# Substitutions in a minibinder against a DUF4136 protein

The target is a bacterial DUF4136 domain-containing protein.

Target sequence: MADDFACTLLTAEETQAVQGEPFKSAKPSQKITGDLMVSQCYFELPTTVNSIVLTVTRKGEGGRDPSQSWRDIFHREESGRKKEEKEEKEPLKIEGIGDEAFWTGTRVGGALYVLKGNSYIRISVGGAGDQTQKIEKSKALAESVLKRL

Starting binder sequence: SLRRVVAKNLGIKVSDIKRLEQTGENEYILDLALTDKGGKIEKMTPEAQIFLSEKDPDEAFIDVPRIN

Predicted complex (target, then binder):
């Protein structure tokens, strides 16, 4: 049975407040990626396009520290940047939530990543709205999640 | 078709979808080539999660994550 931890971190009332509807189901899944434990919850809303995916990355047994994984993703050493042209878009740093946060986005979607203590979360929020609106909704949900970490 | 549902829900053309392959429950490879306003093509090859609506066959939630 999949770990349901991520599904315990948001309430239906909180999704109502942010998305306009309470979720009707919360479906857990888990992915073990080497040394890390990734717990996911799909919060399905009555209007499916407005649904939410939350993942929580925690240290697995005997594994890497999640904050090291965070540094590898968002704070790589400069020596690994010998090709200074080019990469694609840089993540957008988001202030005022968790220990550190970044928005990663493209024209077709995005997600908020938030580091808190020795774990980090990822929130993907569906529905209409531009990047600014999606970031604000994601931050509001993340604040709720962080209260329970 | 699934390509049409995905294109509709992402607000893109079906022709922008270069590859759509299921790799697990709700997990897909979704290769996109999107043309911006300057005519430049932006390519993305994310692994995506697609959750279909039980009620509306044309509705889905699509989560397009980067590598985590």
């Amino acid at each position: 049975m999949a770990d349901d931890f991520a599904c315990t971190l948001l309430t239906a009332e909180e999704t109502q407040a942010v998305q306009g509807e309470p979720f009707k189901s919360a479906k857990p899944s888990q992915k073990i990626t080497g040394d890390l434990m990734v717990s996911q919850c799909y919060f399905e809303l009555p209007t499916t396009v407005n649904s939410i995916v939350l993942t929580v990355t925690r240290k697995g047994e005997g594994g890497r520290d999640p904050s090291q994984s965070w540094r590898d993703i968002f704070h790589r050493e400069e020596s690994g940047r010998k090709k200074e042209e080019k990469e694609e878009k840089e993540p957008l740093k988001i202030e005022g939530i968790g220990d550190e946060a970044f928005w990663t986005g493209t024209r077709v979607g995005g997600a908020l990543y938030v580091l808190k203590g020795n774990s980090y979360i990822r929130i993907s929020v569906g529905g209409a709205g531009d990047q600014t609106q999606k970031i604000e909704k994601s931050k509001a949900l993340a604040e709720s999640v962080l209260k329970r970490l | 078709s699934l390509r049409r549902v995905v294109a509709k829900n992402l607000g893109i053309k079906v022709s922008d979808i270069k590859r759509l392959e299921q790799t697990g429950e709700n997990e897909y490879i979704l290769d996109l080539a999107l043309t911006d306003k300057g005519g430049k093509i932006e390519k993305m090859t994310p692994e995506a999660q697609i959750f279909l609506s039980e009620k509306d066959p044309d509705e889905a939630f699509i989560d397009v994550p980067r590598i985590n």

All structures and binding changes here are computed predictions, not experimental observations.

## The binder's strands and their surroundings

The first variant makes two substitutions in the binder, p.Glu54Asp and p.Phe61Met. Loop residue Glu54 has no steady partner, while Phe61, on strand 4, nestles among target Tyr42, Thr48, Ser51, Ile52, Val53, Ser124 and Gly126. Following these substitutions, the binder is predicted to bind about as strongly as before. Asp54 forms a salt bridge with target Lys24 but lies near the like charge of target Glu44. Met61 loses target Ile52 and Val53, though its flexible nonpolar chain probably fills enough of the site. The starting design remains the baseline, which changes only when a variant improves on it.

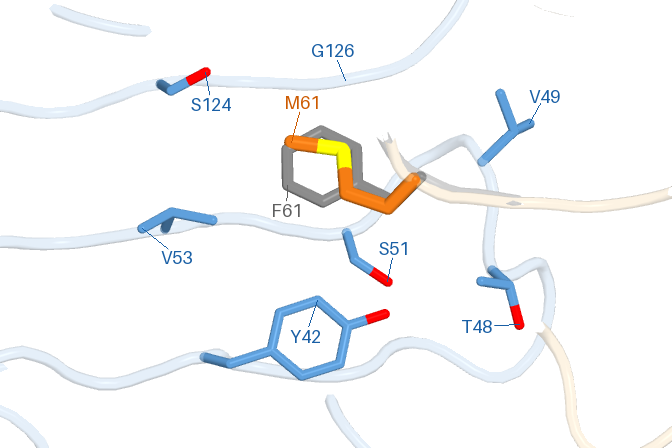
p.Phe61Met, with the old side chain in gray, the new in orange, and target residues including Tyr42, Thr48 and Val53 in blue. Throughout, dashed lines are the polar contacts of just the one model drawn; the text follows the consensus of the predictions, so the two can differ.

Next, p.Asp36Leu replaces a strand 2 residue that only grazes target Arg107. Our model estimates that it does not change binding. Leu36 is just as marginal, which may explain why losing the charge matters little.

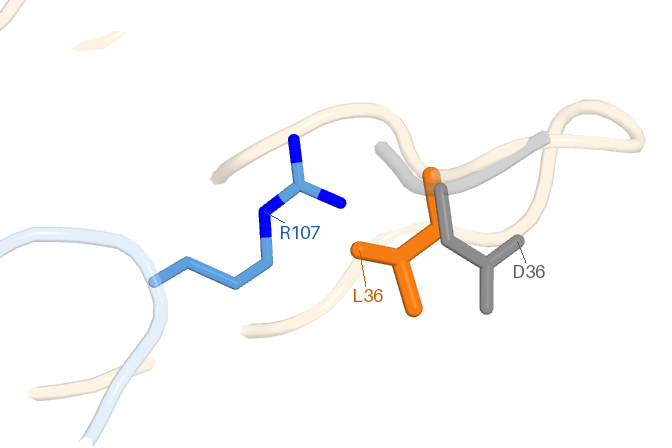
p.Asp36Leu beside target Arg107.

The pair p.Phe51Ile and p.Phe61Asp replaces two rings that both lie against target Tyr42 and Val53, with Phe51 reaching from strand 3. Next to the baseline, this variant is predicted to bind far worse. No reliable bound arrangement emerges. Burying a carboxylate where a ring sat is probably costly, but the two effects cannot be separated.

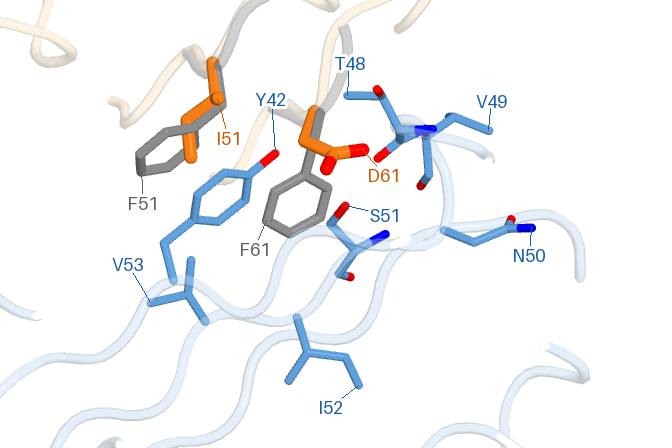
p.Phe51Ile and p.Phe61Asp, overlaid on the baseline pose, near target Tyr42, Thr48 and Val53.

Another variant combines p.Phe61Asp, at the same site, with p.Glu42Gly on strand 3, where Glu42 brushes target Lys89 and Arg107. The short version: likely much worse binding. The model again cannot place the binder with confidence. Asp61 is the shared suspect, although glycine could also loosen its strand.

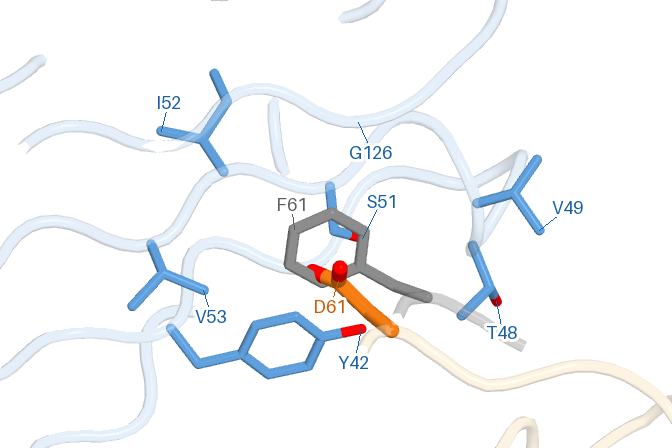
p.Phe61Asp among target Tyr42, Ser51 and Val53.

On strand 4, p.Arg66Lys changes a residue in slight contact with target Thr106. Relative to the baseline, it seems to leave predicted complex formation unaffected. Lys66 hydrogen-bonds to the backbone of target Lys89 and rests against target Thr104 and Thr106, so added contacts need not bring a gain.

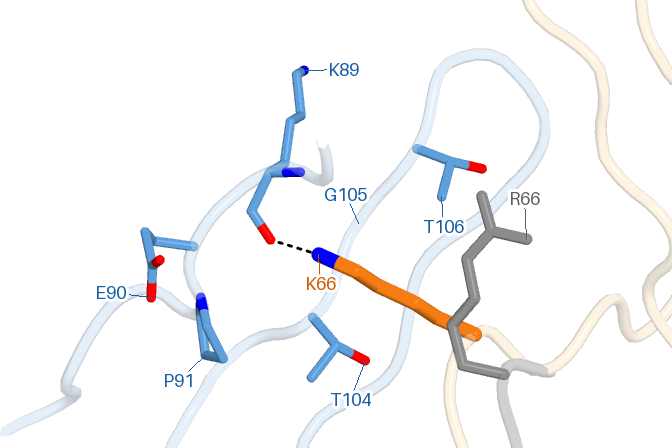
p.Arg66Lys near target Lys89, Thr104 and Thr106.

At the binder's C terminus, p.Asn68Asp alters a residue with no lasting target contact. Following this substitution, modelled binding is about as strong as before. Asp68 also finds no partner, and its charge presumably stays in water.

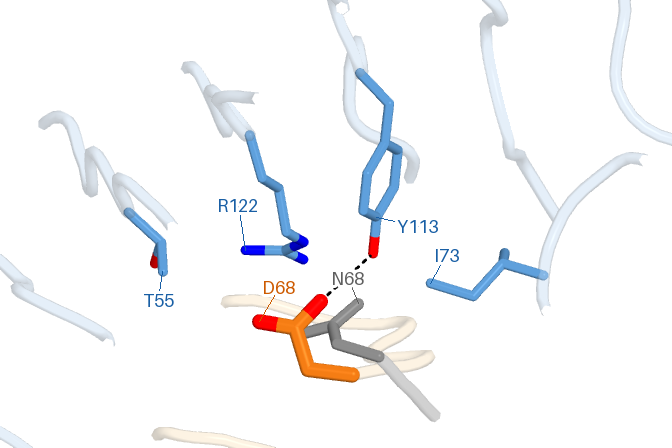
p.Asn68Asp with target Thr55, Ile73, Tyr113 and Arg122.

The next variant carries p.Leu10Glu and p.Glu54Ala. Leu10, on helix 1, leans on target Val108, whereas Glu54 has no regular contact. Our model estimates that the pair greatly diminishes binding. Neither new residue engages the target, the binder shifts, Leu32 leaves target Val108, and Phe61 leaves target Ile52. Glutamate plausibly disrupts the nonpolar cluster around that valine, though Ala54 may contribute.

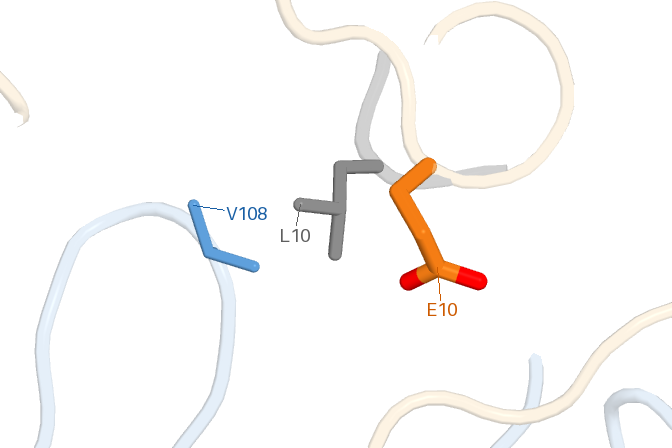
p.Leu10Glu beside target Val108.

Two charge reversals, p.Lys40Asp on strand 3 and p.Glu54Lys in the loop, affect residues without steady target partners. Next to the baseline, this variant is expected to bind far worse. It has no dependable pose, and the original contacts do not explain the loss.

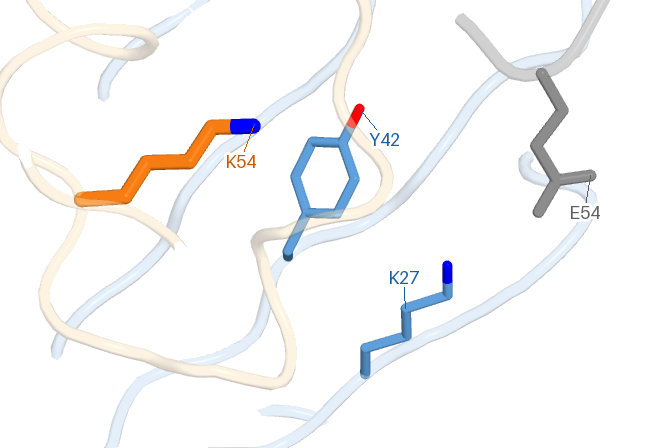
p.Glu54Lys, overlaid on the baseline pose, with target Lys27 and Tyr42.

Strand 3 then receives p.Glu42Ala and p.Gln49Pro. Glu42 skims target Lys89 and Arg107, and Gln49 hydrogen-bonds to target Gln40. Relative to the baseline, the pair seems to strongly disfavor complex formation in the model. No convincing complex is found. Proline lacks both glutamine's amide and a backbone NH, so it may remove the bond and distort the strand, but it is not tested alone.

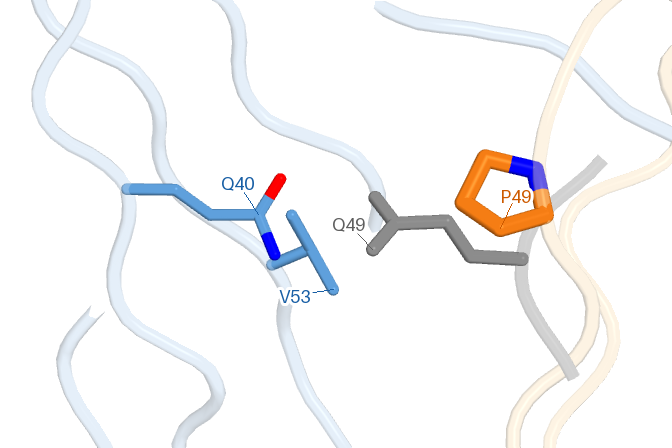
p.Gln49Pro, overlaid on the baseline pose, near target Gln40 and Val53.

## Around target Arg122, Thr48 and Lys31

On strand 4, p.Pro65Ile replaces a residue that just reaches target Arg122. Following p.Pro65Ile, the binder is predicted to bind more strongly, and this variant becomes the baseline. Ile65 itself only grazes target Tyr113 and Arg122. However, the Val64 backbone gains a hydrogen bond to target Arg122, and Ile67 takes over from Met44 against target Thr106. Isoleucine suits a strand better than proline, so the benefit probably comes from better positioning of its neighbors.

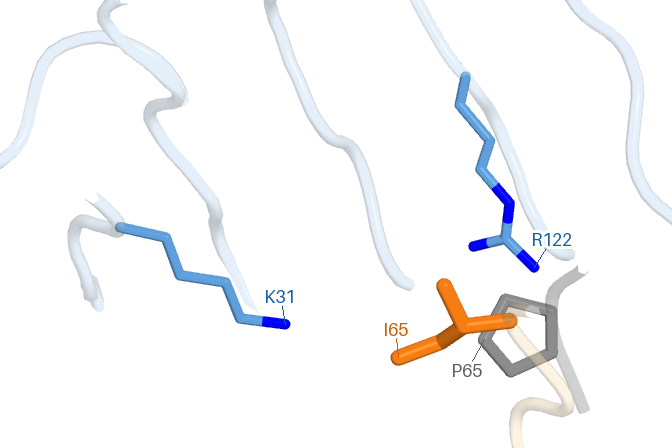
p.Pro65Ile with target Lys31 and Arg122.

The substitutions p.Ala60Tyr and p.Phe61Tyr come together. Ala60 lightly touches target Thr48 and Val49, and Phe61 occupies its site beside target Tyr42. Our model estimates that they sharply diminish binding. Tyr60 stays peripheral, while Tyr61 hydrogen-bonds to target Ser124 and the Gly126 backbone. Binder Glu59 loses its bonds to the backbone of target Thr48 and Val49, though it gains another to that threonine, and Glu54 pairs with target Lys27. Extra bulk or a partly buried hydroxyl may cost more than the new bonds repay; either tyrosine could be responsible.

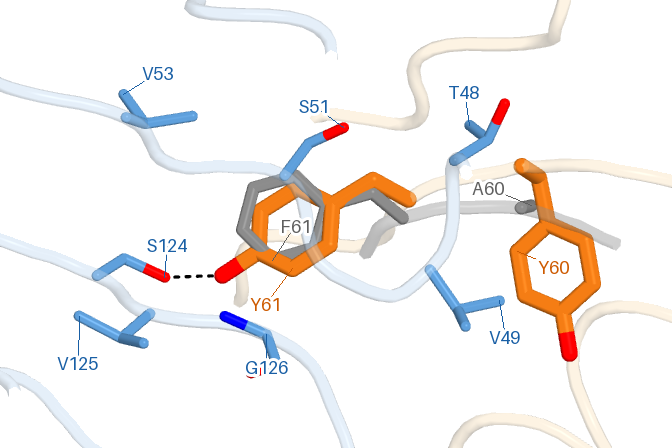
p.Ala60Tyr and p.Phe61Tyr near target Thr48, Val49, Ser124 and Gly126.

On strand 2, p.Glu27Lys reverses a charge that forms a salt bridge with target Lys31. Next to the baseline, the variant is predicted to bind equally well. Lys27 has no stable contact, suggesting that the bridge is worth little, as is common for exposed ion pairs.

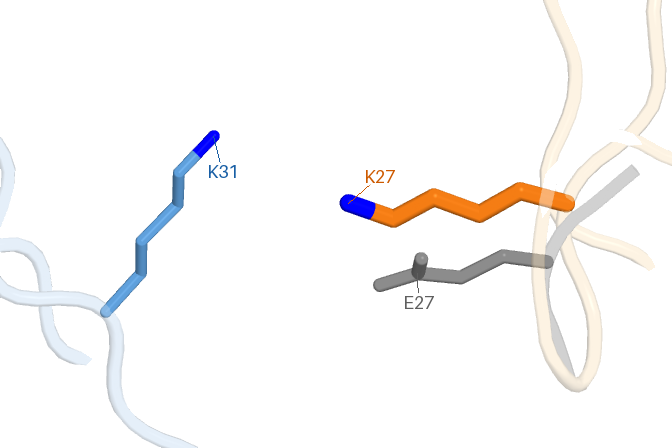
p.Glu27Lys beside target Lys31.

With p.Phe61Trp, the ring lying against target Tyr42, Ile52 and Val53 grows larger. The short version: likely worse binding. Trp61 keeps the old contacts and adds target Val49 and Val125, but Glu59 loses its bonds to the target loop's backbone, and Glu54 approaches target Glu44. The indole may be too large to fit without disturbing its surroundings.

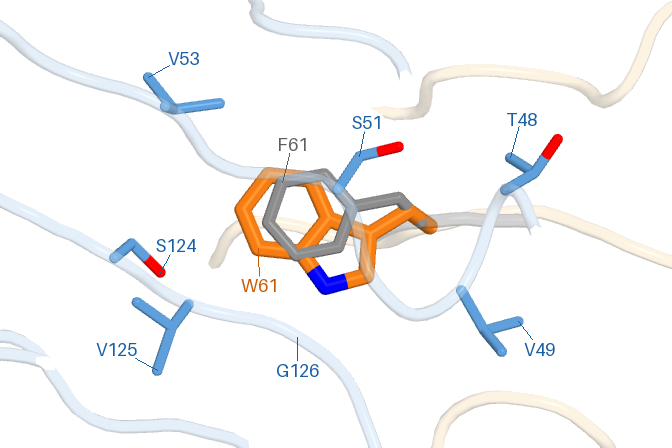
p.Phe61Trp among target Val49, Val53, Val125 and Gly126.

## The target's Val108 and Tyr42 patches

The next pair is p.Thr35Asp and p.Val64Ala. The Thr35 backbone, on strand 2, hydrogen-bonds to target Arg107; Val64 presses against target Val108 and bonds through its backbone to target Arg122. Relative to the baseline, the pair is predicted to strongly disfavor complex formation. The binder's placement becomes uncertain. Alanine may leave a gap beside target Val108, although Asp35 could also unsettle its strand.

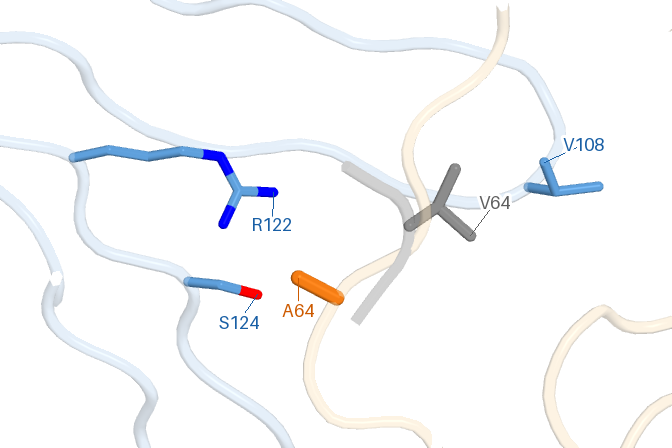
p.Val64Ala, overlaid on the baseline pose, with target Val108, Arg122 and Ser124.

On strand 3, p.Pro46Phe accompanies p.Phe51Tyr. Pro46 makes no consistent contact, and Phe51 lies on target Tyr42 and Val53. Following these substitutions, the binder is predicted to bind far more strongly, and both join Ile65 in the baseline. Phe46 now covers target Thr106 and Val108, while Tyr51 keeps only target Tyr42. Nearby packing rearranges: Ile65 settles on target Arg122, Asp63 replaces Phe61 against target Ser124, and Ile67 leaves target Thr106. Burying more of the Val108 patch is a plausible cause, but this variant does not separate the substitutions.

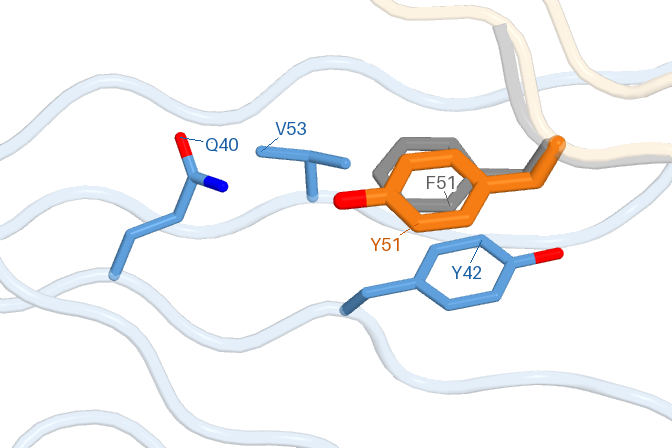
p.Phe51Tyr near target Gln40, Tyr42 and Val53.

Then p.Phe61Leu removes the ring touching target Tyr42, Thr48, Ser51, Ile52, Val53 and Gly126. Our model estimates that binding is essentially unchanged. Leu61 retains the first three partners, while Tyr51 gains a hydrogen bond to target Gln40 and Asp63 meets target Val53. Like methionine, leucine apparently supplies enough nonpolar surface.

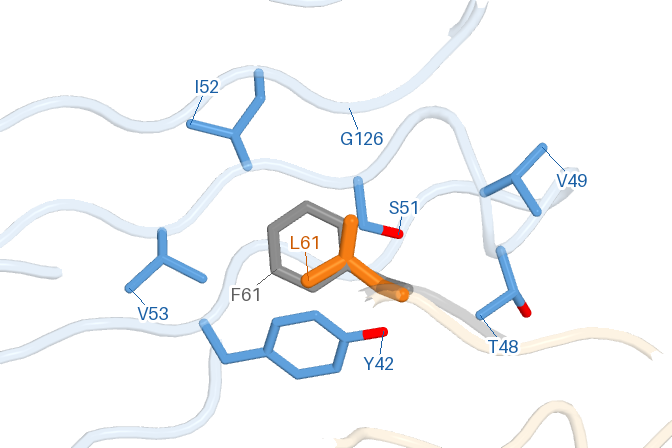
p.Phe61Leu among target Tyr42, Thr48 and Ser51.

The substitution p.Arg66Phe returns to the residue skimming target Thr106. Next to the baseline, this variant is expected to bind equally well. Met44 picks up target Arg107, but Phe66 still hardly meets the target, so its ring probably buries little surface.

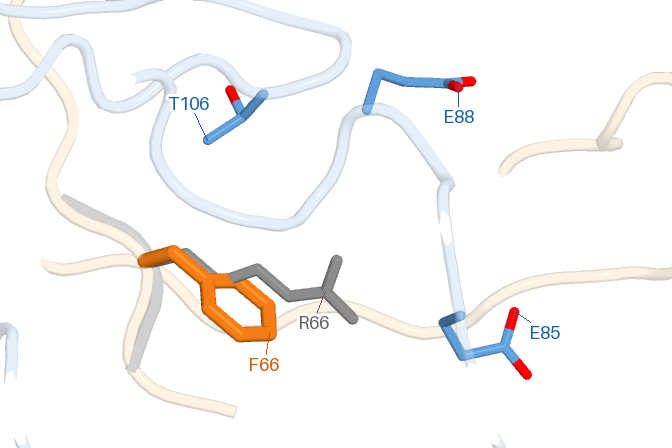
p.Arg66Phe with target Glu85, Glu88 and Thr106.

On strand 3, p.Leu52Pro changes a residue that brushes target Thr48. The short version: likely no change in binding. Pro52 remains marginal. Binder Glu25 and Asn26 engage target Lys27, while Glu59 loses its bonds to the backbone of target Thr48 and Val49. Either these changes offset each other, or those bonds matter little.

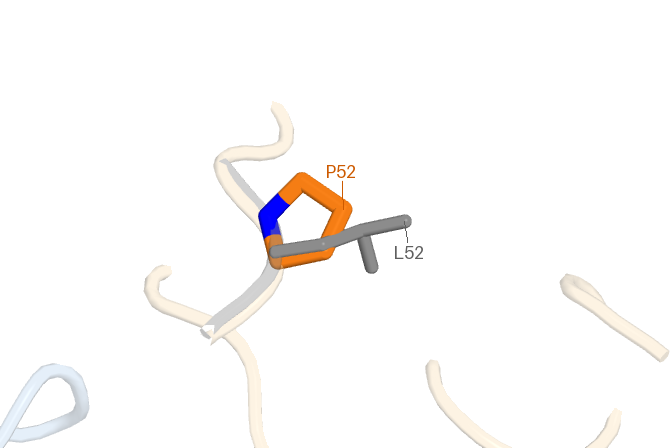
p.Leu52Pro, with no target residue near enough to draw.

The pair p.Tyr51Phe and p.Arg66Leu alters Tyr51, which rests on target Tyr42, and Arg66, which grazes target Thr106. Relative to the baseline, it seems to leave computed complex formation unaffected. Phe51 regains target Val53, and Leu66 only brushes target Lys89 and Thr106. Since position 66 tolerates other replacements, the Tyr51 hydroxyl looks dispensable, pointing to Phe46 as the likelier source of the earlier gain.

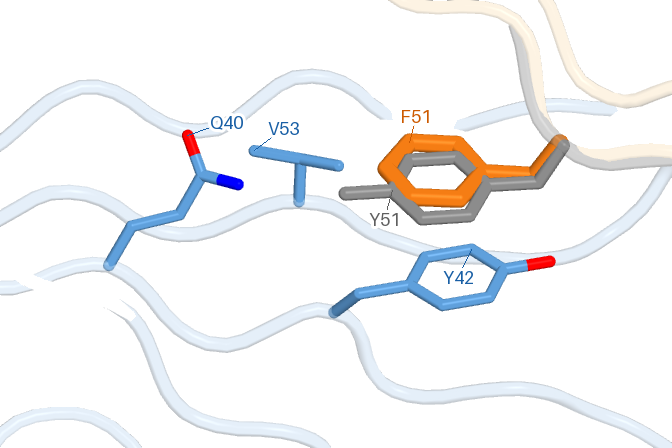
p.Tyr51Phe near target Gln40, Tyr42 and Val53.

## The interface as a whole

The best design carries p.Pro46Phe, p.Phe51Tyr and p.Pro65Ile, and is predicted to bind far better than the starting binder, with a confidently modelled interface.

Final binder sequence: SLRRVVAKNLGIKVSDIKRLEQTGENEYILDLALTDKGGKIEKMTFEAQIYLSEKDPDEAFIDVIRIN

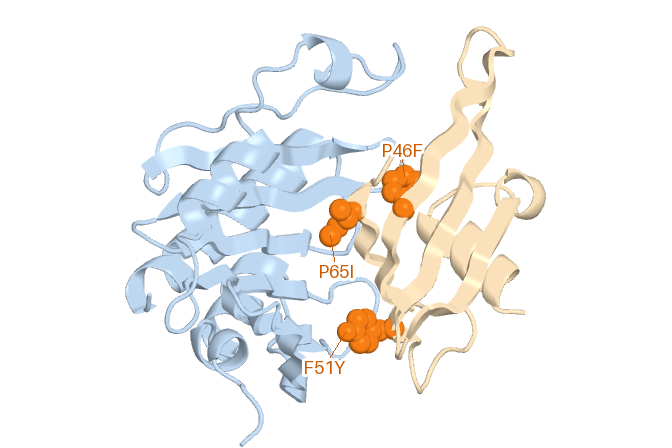
The final complex, with the target pale blue, the binder pale orange and the side chains that differ from the start as orange spheres.

The predictions favor a binder that covers two patches. Around target Val108, they favor nonpolar side chains: Leu10, Leu32, Val64 and the ring of Phe46. Beside target Tyr42, they favor phenylalanine or tyrosine at binder position 51 and a medium-sized hydrophobic residue at 61, where phenylalanine, leucine and apparently methionine all serve. At position 65, near target Arg122, strand-forming isoleucine is preferred to proline.

Polar contacts accompany this packing: Asp63 with target Arg122 and Ser124, Gln49 with target Gln40, Thr35 and Glu42 with target Arg107, and Glu59 with the target's Thr48 loop. None is tested by a single substitution, so their individual worth is uncertain. The replacements tried at binder positions 27, 36, 52, 66 and 68 make little predicted difference.

The predictions argue against tryptophan at binder position 61. With less certainty, because the evidence comes from pairs, they also discourage aspartate at 61, tyrosines at 60 and 61, a charge at 10, a smaller residue at 64, proline at 49, and reversing the charges at 40 and 54 together.